# Reading a nanobody interface on an Amphiamblys integrase zinc-binding domain-containing protein

An asparagine near the end of a helix is the landmark of this site, with several residues of the starting nanobody gathered around it. It belongs to an integrase zinc-binding domain-containing protein from Amphiamblys sp. WSBS2006, and the sequence used may be just one domain. All structures and effects here are computed, and none has been checked at the bench.

Target: MPFAWTASALKELIVFLKTGKHQPLRSKEQRKATVRRANSFRLQETALLYFWKKEKSWRRVYLEEEAADKKAHLEEIHRRGHAGHIATRKAAAEEIYPVRDSEIEEVISECRVCDHKGKR

Starting nanobody: QVQLQESGGGLVQAGGSLRLSCTYSGQTDDIFEVGWFRQAPGKERETVATIAWFSEITQYADAVKGRFTISRDNAKDTVYLEMNSLKPEDTAVYYCASASGPVWGSSYANWGQGTQVTVSS

Backbone model:
Amino acid sequence: MPFAWTASALKELIVFLKTGKHQPLRSKEQRKATVRRANSFRLQETALLYFWKKEKSWRRVYLEEEAADKKAHLEEIHRRGHAGHIATRKAAAEEIYPVRDSEIEEVISECRVCDHKGKR
Amino acid sequence: QVQLQESGGGLVQAGGSLRLSCTYSGQTDDIFEVGWFRQAPGKERETVATIAWFSEITQYADAVKGRFTISRDNAKDTVYLEMNSLKPEDTAVYYCASASGPVWGSSYANWGQGTQVTVSS
Repeated sequence: MPFAWTASALKELIVFLKTGKHQPLRSKEQRKATVRRANSFRLQETALLYFWKKEKSWRRVYLEEEAADKKAHLEEIHRRGHAGHIATRKAAAEEIYPVRDSEIEEVISECRVCDHKGKR
Repeated sequence: QVQLQESGGGLVQAGGSLRLSCTYSGQTDDIFEVGWFRQAPGKERETVATIAWFSEITQYADAVKGRFTISRDNAKDTVYLEMNSLKPEDTAVYYCASASGPVWGSSYANWGQGTQVTVSS
């Protein structure tokens, strides 16, 4: 799924994953949709994970308030080889979902090891 | 409520194979996932494998990865556990159970009666 979830949708999902309870005023059809969607997610302690069917592997999903943790994860991925944008994005997509181009560009632009000229 | 019935247990020599069946009937509207569990004498019940009801995502205990496969056949109303390369330490009563929600442990409320698997050396 290339779809990015809203912050409120992710928070509702986490409440359901933790408690089994639906939000108030949800219709029968909305409840069924929530159950079906939640089937592709798991909570490991506090970490939200999304299952990527193509590779049969889990991706870390960060909430908006976890932006610093997401950035640190992307920085660690970049440091493995100090690769340009395309290679870093490919590596990140194996561990994180979603991954945005602006987030990759920020990490590379701030890397002290990389020559800011010519890195892509 | 969903009703679950296990079958396919028995005695098998080490290295052998068995396929367990968990036939389900009744109301399945609220199933979130189905799992296979096992309990050996003197030990706590442990998770063997699970399959998510809608997404069919599977998970396995480390001890059985590569040897056991969980699957579901909707045409036969059955969840299977294919067990290959069996070892004496796989000897246990095997149970299937369904969870109605995502909360581990407290979600598994519907259990079968169990089927004995004995692996001889």

Numbering runs sequentially along each chain, without an antibody scheme. The asparagine is target N39, which hydrogen bonds with the backbone of nanobody F32 in CDR1 and W53, F54 and S55 in CDR2. Nanobody E33 forms a salt bridge with target R42. Every substitution is made in the nanobody, and each mutant is built on and compared with the current lead, initially the starting design.

## 1. P102T

P102, in CDR3, rests against target F16, L17 and G20. Replacing it with threonine has a large negative predicted effect. The mutant has no reliable pose, so its contacts cannot be read. Proline probably both stiffens the loop and offers a nonpolar surface to this patch, and threonine does neither as well.

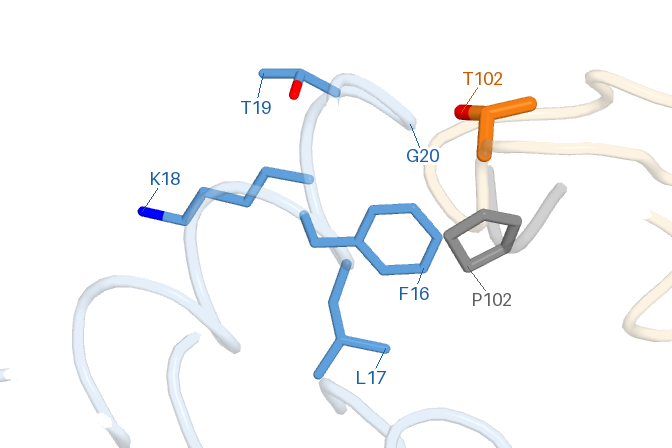
P102T beside target F16, L17 and G20, with the old side chain gray, the new one orange and target residues blue. Only one of the repeated predictions is pictured each time, with dashes for its possible hydrogen bonds; some don't hold up in repeat predictions, and the text doesn't count them.

## 2. E56G

E56 sits in CDR2 without a consistent target contact. The predicted effect of glycine is neutral, and the current lead stays. G56 has no regular partner either, and nanobody P102 loses touch with target G20. The glutamate seems to contribute little.

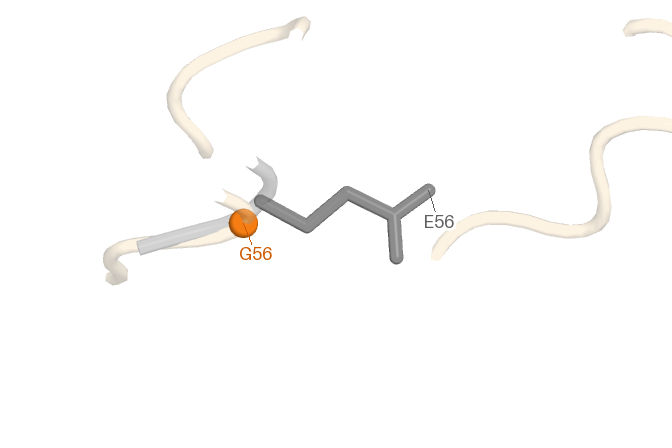
E56G, with no target residue near enough to draw.

## 3. F32M and V103K

F32 lies against target A38 and N39, while V103 in CDR3 has no lasting contact. Together, the substitutions have a strongly negative predicted effect, and no dependable pose emerges. Trading a flat ring for flexible methionine may loosen the fit, but the added charge could also be responsible.

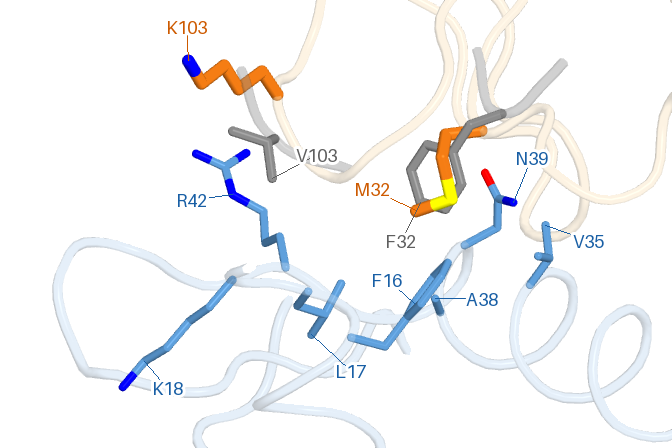
F32M and V103K, with target residues including F16, L17, A38 and N39.

## 4. S55T

S55 touches target N39 and hydrogen bonds with it, including to its backbone. Threonine leaves the prediction essentially unchanged and is not adopted. T55 keeps those interactions and adds a hydrogen bond to N39, while nanobody P102 slips off target G20. Either small hydroxyl side chain appears to serve.

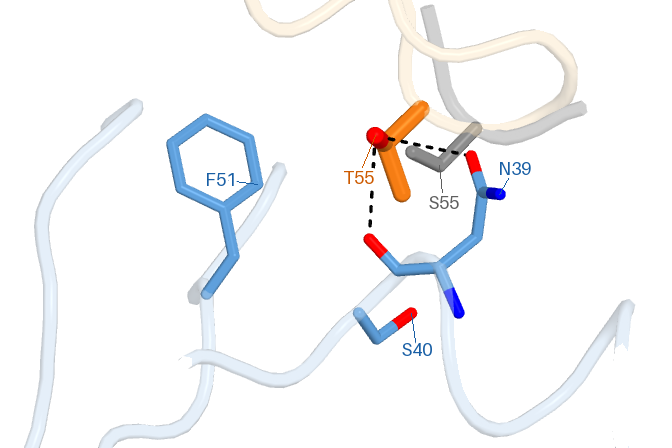
S55T alongside target N39, S40 and F51.

## 5. A52Y and I57N

In CDR2, A52 only grazes target N39 and R42, whereas I57 leans on target S40, F51 and W58. The pair's predicted effect is heavily negative, leaving the pose uncertain. Tyrosine may crowd the space beside N39, and polar asparagine is a poor match for aromatic neighbors. Either could account for the loss.

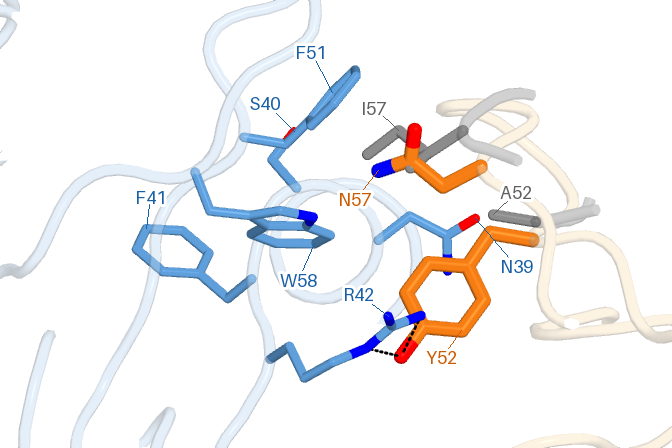
A52Y and I57N amid target N39, S40, R42, F51 and W58.

## 6. A52Y and F54V

The tyrosine at lightly contacting A52 is now paired with valine at F54, whose ring lies along target V35, R36 and N39. The predicted effect is negative, again without a trustworthy pose. Valine likely covers too little of the helix, although A52Y prevents a clean assignment.

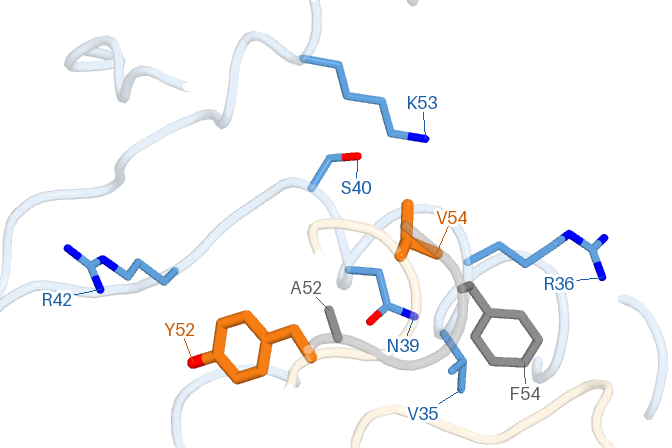
A52Y and F54V near target V35, R36, N39 and R42.

## 7. F32L and I57A

This mutant shrinks F32, next to target A38 and N39, and I57, next to target S40, F51 and W58. A large negative effect is predicted, and the nanobody finds no settled placement. Both replacements are nonpolar, which suggests that size or shape matters in at least one of these spots.

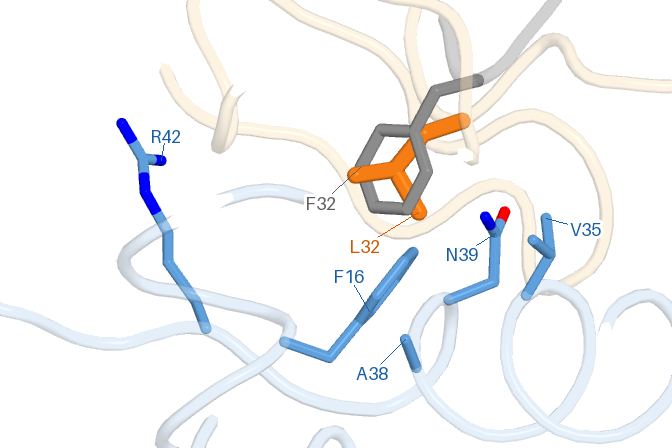
F32L with target F16, V35, A38, N39 and R42.

## 8. F54E

Glutamate alone replaces the ring that covers target V35, R36 and N39. Its predicted effect is negative, and the pose is unreliable. One might expect a salt bridge with target R36, but arginine also has a hydrocarbon stem. Covering that stem and V35 seems more useful than matching the charge.

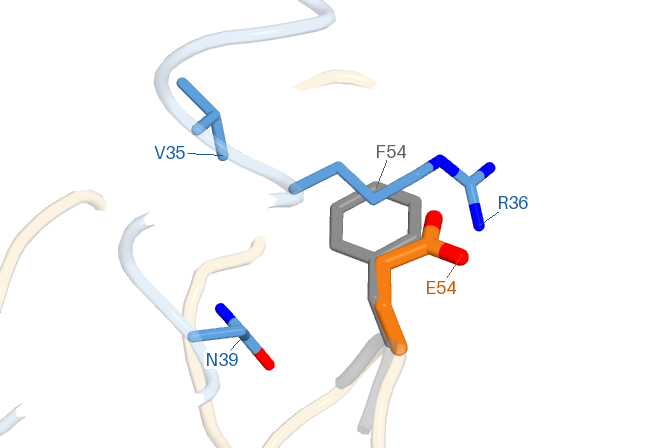
F54E overlaid on the earlier design's pose, by target V35, R36 and N39.

## 9. F32K and I57R

Positive charges replace F32, beside target A38 and N39, and I57, beside target S40, F51 and W58. The predicted effect is sharply negative, with no credible pose. Charges are costly to bury, and this face of the target is already rich in lysine and arginine. The individual contributions cannot be separated.

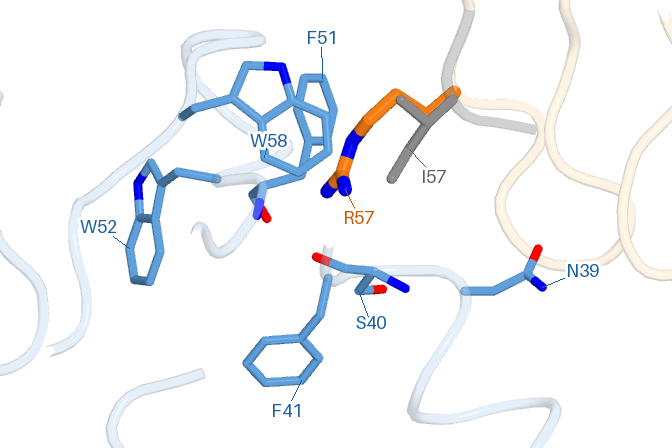
I57R placed on the earlier design's pose, near target S40, F51 and W58.

## 10. F32L

Here leucine is the only change, at the position touching target A38 and N39. On its own it has a large negative predicted effect and leaves no well-defined pose. Hydrophobicity is evidently not enough, and the flat phenyl ring probably fills this space in a way leucine cannot. It also means mutant 7 says little about I57A.

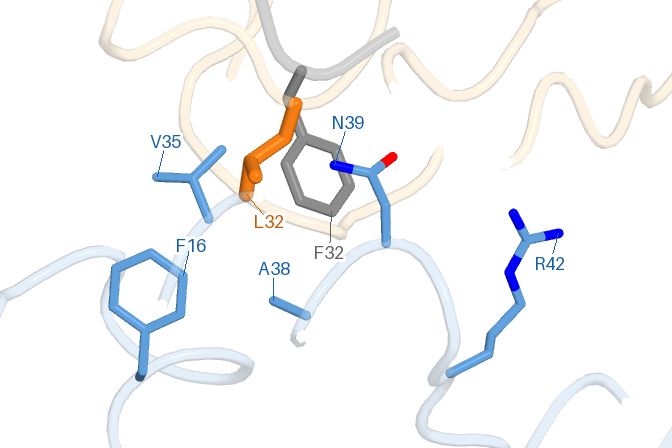
F32L surrounded by target F16, V35, A38, N39 and R42.

## 11. Q59F and G101Y

Q59 in CDR2 just brushes target R42, and G101 in CDR3 has no stable contact. The predicted effect is strongly positive, and this mutant becomes the current lead.

Y101 now spreads over target F16, K18, T19 and G20, at the end of a helix, while F59 has no consistent partner. Nanobody P102 gives up target F16 and G20, nanobody F32 gains target L17 and R42, and nanobody D29 forms a salt bridge with target K28. The added tyrosine surface is the likelier source of the gain, though neither substitution is tested alone.

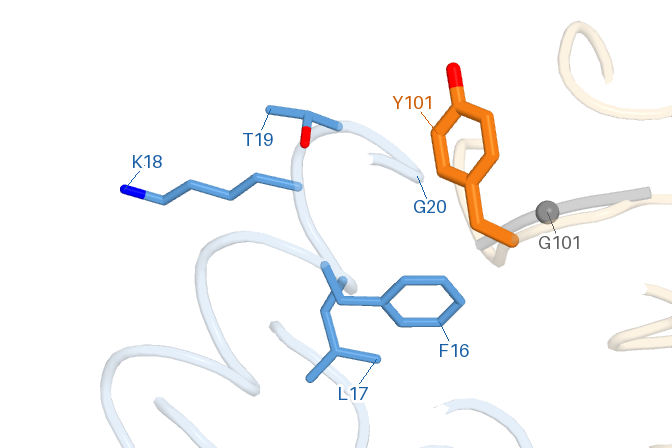
G101Y against target F16, L17, K18, T19 and G20.

## 12. F32Y and A52S

In the current lead, F32 nestles among target F16, L17, V35, A38, N39 and R42, and A52 skims target N39 and R42. Adding a hydroxyl to each gives a large negative predicted effect and no convincing pose. The largely nonpolar pocket around F32 may lack room or a partner for one, but the serine could share the blame.

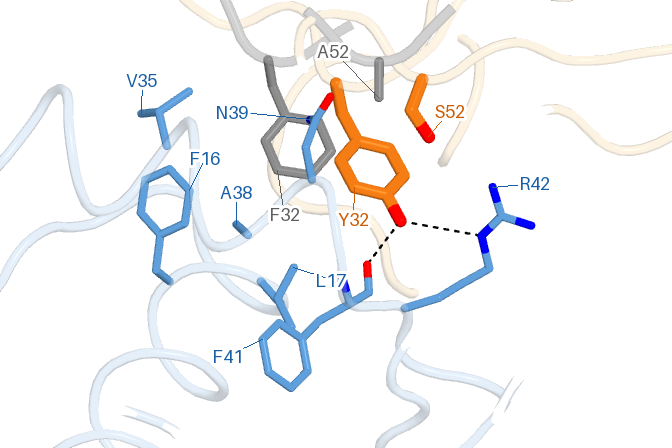
F32Y and A52S among target F16, L17, V35, A38, N39 and R42.

## 13. Q27L and Y101W

Q27 in CDR1 makes marginal contact with target K28, and Y101 covers target F16, K18, T19 and G20. For this pair the predicted effect is negative. W101 touches the same residues as tyrosine, and L27 has no persistent contact. The contacts do not explain the drop, which could come from either substitution.

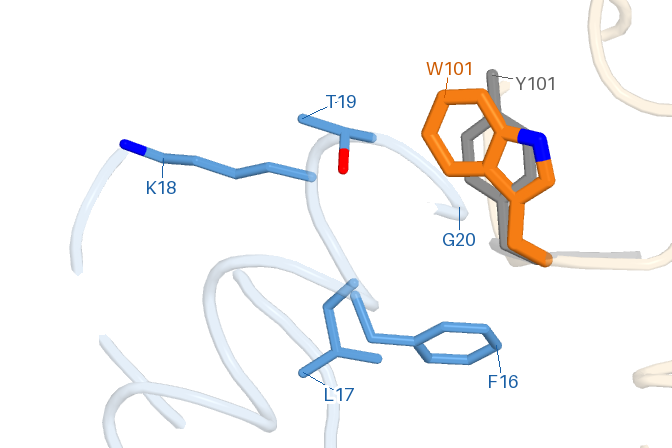
Y101W over target F16, K18, T19 and G20.

## 14. F54Y

F54 sits on target V35, R36 and N39, with a backbone hydrogen bond to N39. Tyrosine brings a positive predicted effect and is carried into the current lead. Y54 preserves all those interactions, while nanobody P102 loses contact with target R42. No new bond accounts for the gain. Perhaps the hydroxyl suits the polar surroundings while the ring continues to cover the helix.

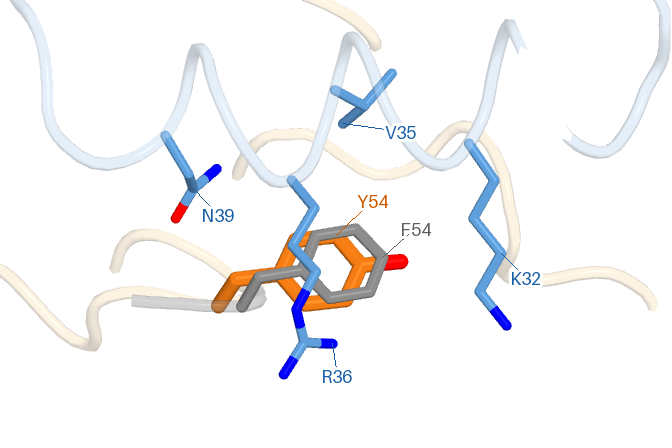
F54Y next to target K32, V35, R36 and N39.

## 15. W53F and S107G

W53 meets target N39 through a backbone hydrogen bond, and S107 in CDR3 has no regular target contact. The predicted effect is positive, so both substitutions join the current lead.

F53 retains the backbone bond, and G107 makes no steady contact. Elsewhere, nanobody E33 regains its salt bridge with target R42, nanobody P102 returns to that arginine, and nanobody S55 reaches target S40. The bridge from nanobody D29 to target K28 is lost. The benefit looks indirect, possibly from the loops settling differently, and cannot be credited to one substitution.

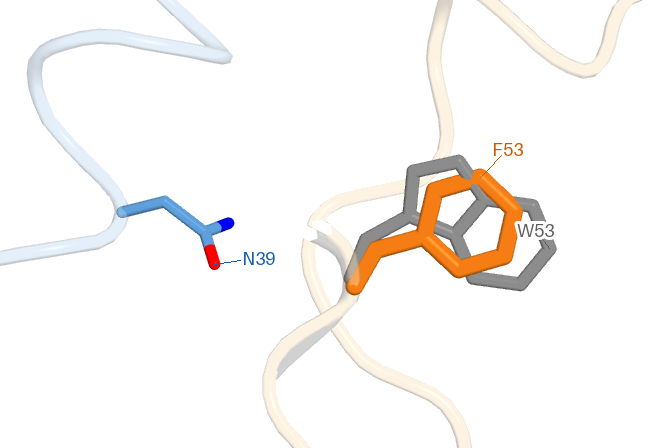
W53F beside target N39.

## 16. Y54S

Y54 lies across target V35, R36 and N39. With serine, the predicted effect is large and negative, and the pose becomes uncertain. A hydroxyl without the ring is apparently insufficient, in keeping with the losses seen for glutamate and the valine-containing pair.

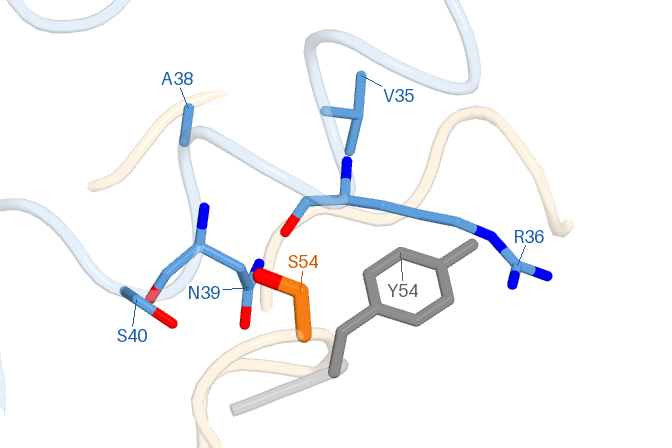
Y54S superimposed on the earlier design's pose, near target V35, R36 and N39.

## What this target wants

The best design overall is mutant 15, carrying W53F, F54Y, Q59F, G101Y and S107G. It is predicted to be far better than the start, with a confidently modelled interface.

Final nanobody: QVQLQESGGGLVQAGGSLRLSCTYSGQTDDIFEVGWFRQAPGKERETVATIAFYSEITFYADAVKGRFTISRDNAKDTVYLEMNSLKPEDTAVYYCASASYPVWGSGYANWGQGTQVTVSS

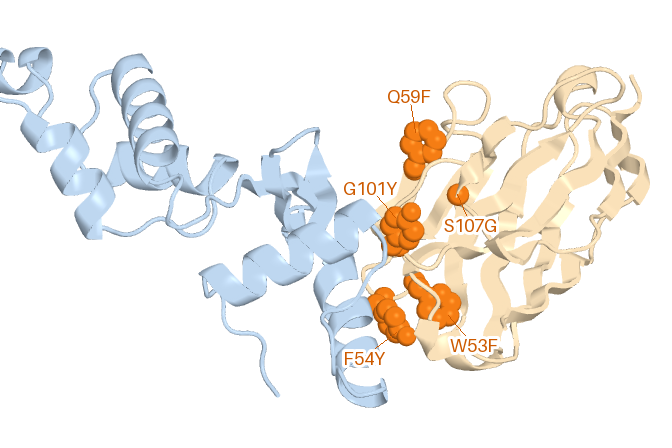
The final complex, with the target pale blue, the nanobody pale orange and side chains that differ from the start as orange spheres.

The predictions favor a binder that surrounds target N39 with backbone hydrogen bonds, here from positions 32, 53, 54 and 55, with serine or threonine at 55. Around that polar center they favor rings: phenylalanine at binder position 32 in the pocket between helices, tyrosine over phenylalanine at 54 along target V35 and R36, and proline at 102 against target L17 and R42. Tyrosine at 101, covering the end of the helix at target F16, is also favored, though it arrives with Q59F.

In the final model, binder I57 supplies nonpolar contact with target F51 and W58, and binder D29 and E33 pair with target K32 and R42, respectively. None of these is tested alone. The clearest things to avoid are leucine at binder position 32, glutamate or serine at 54, and threonine at 102. Enlarging binder A52 or making I57 smaller, polar or charged also looks risky, but that evidence comes only from paired substitutions.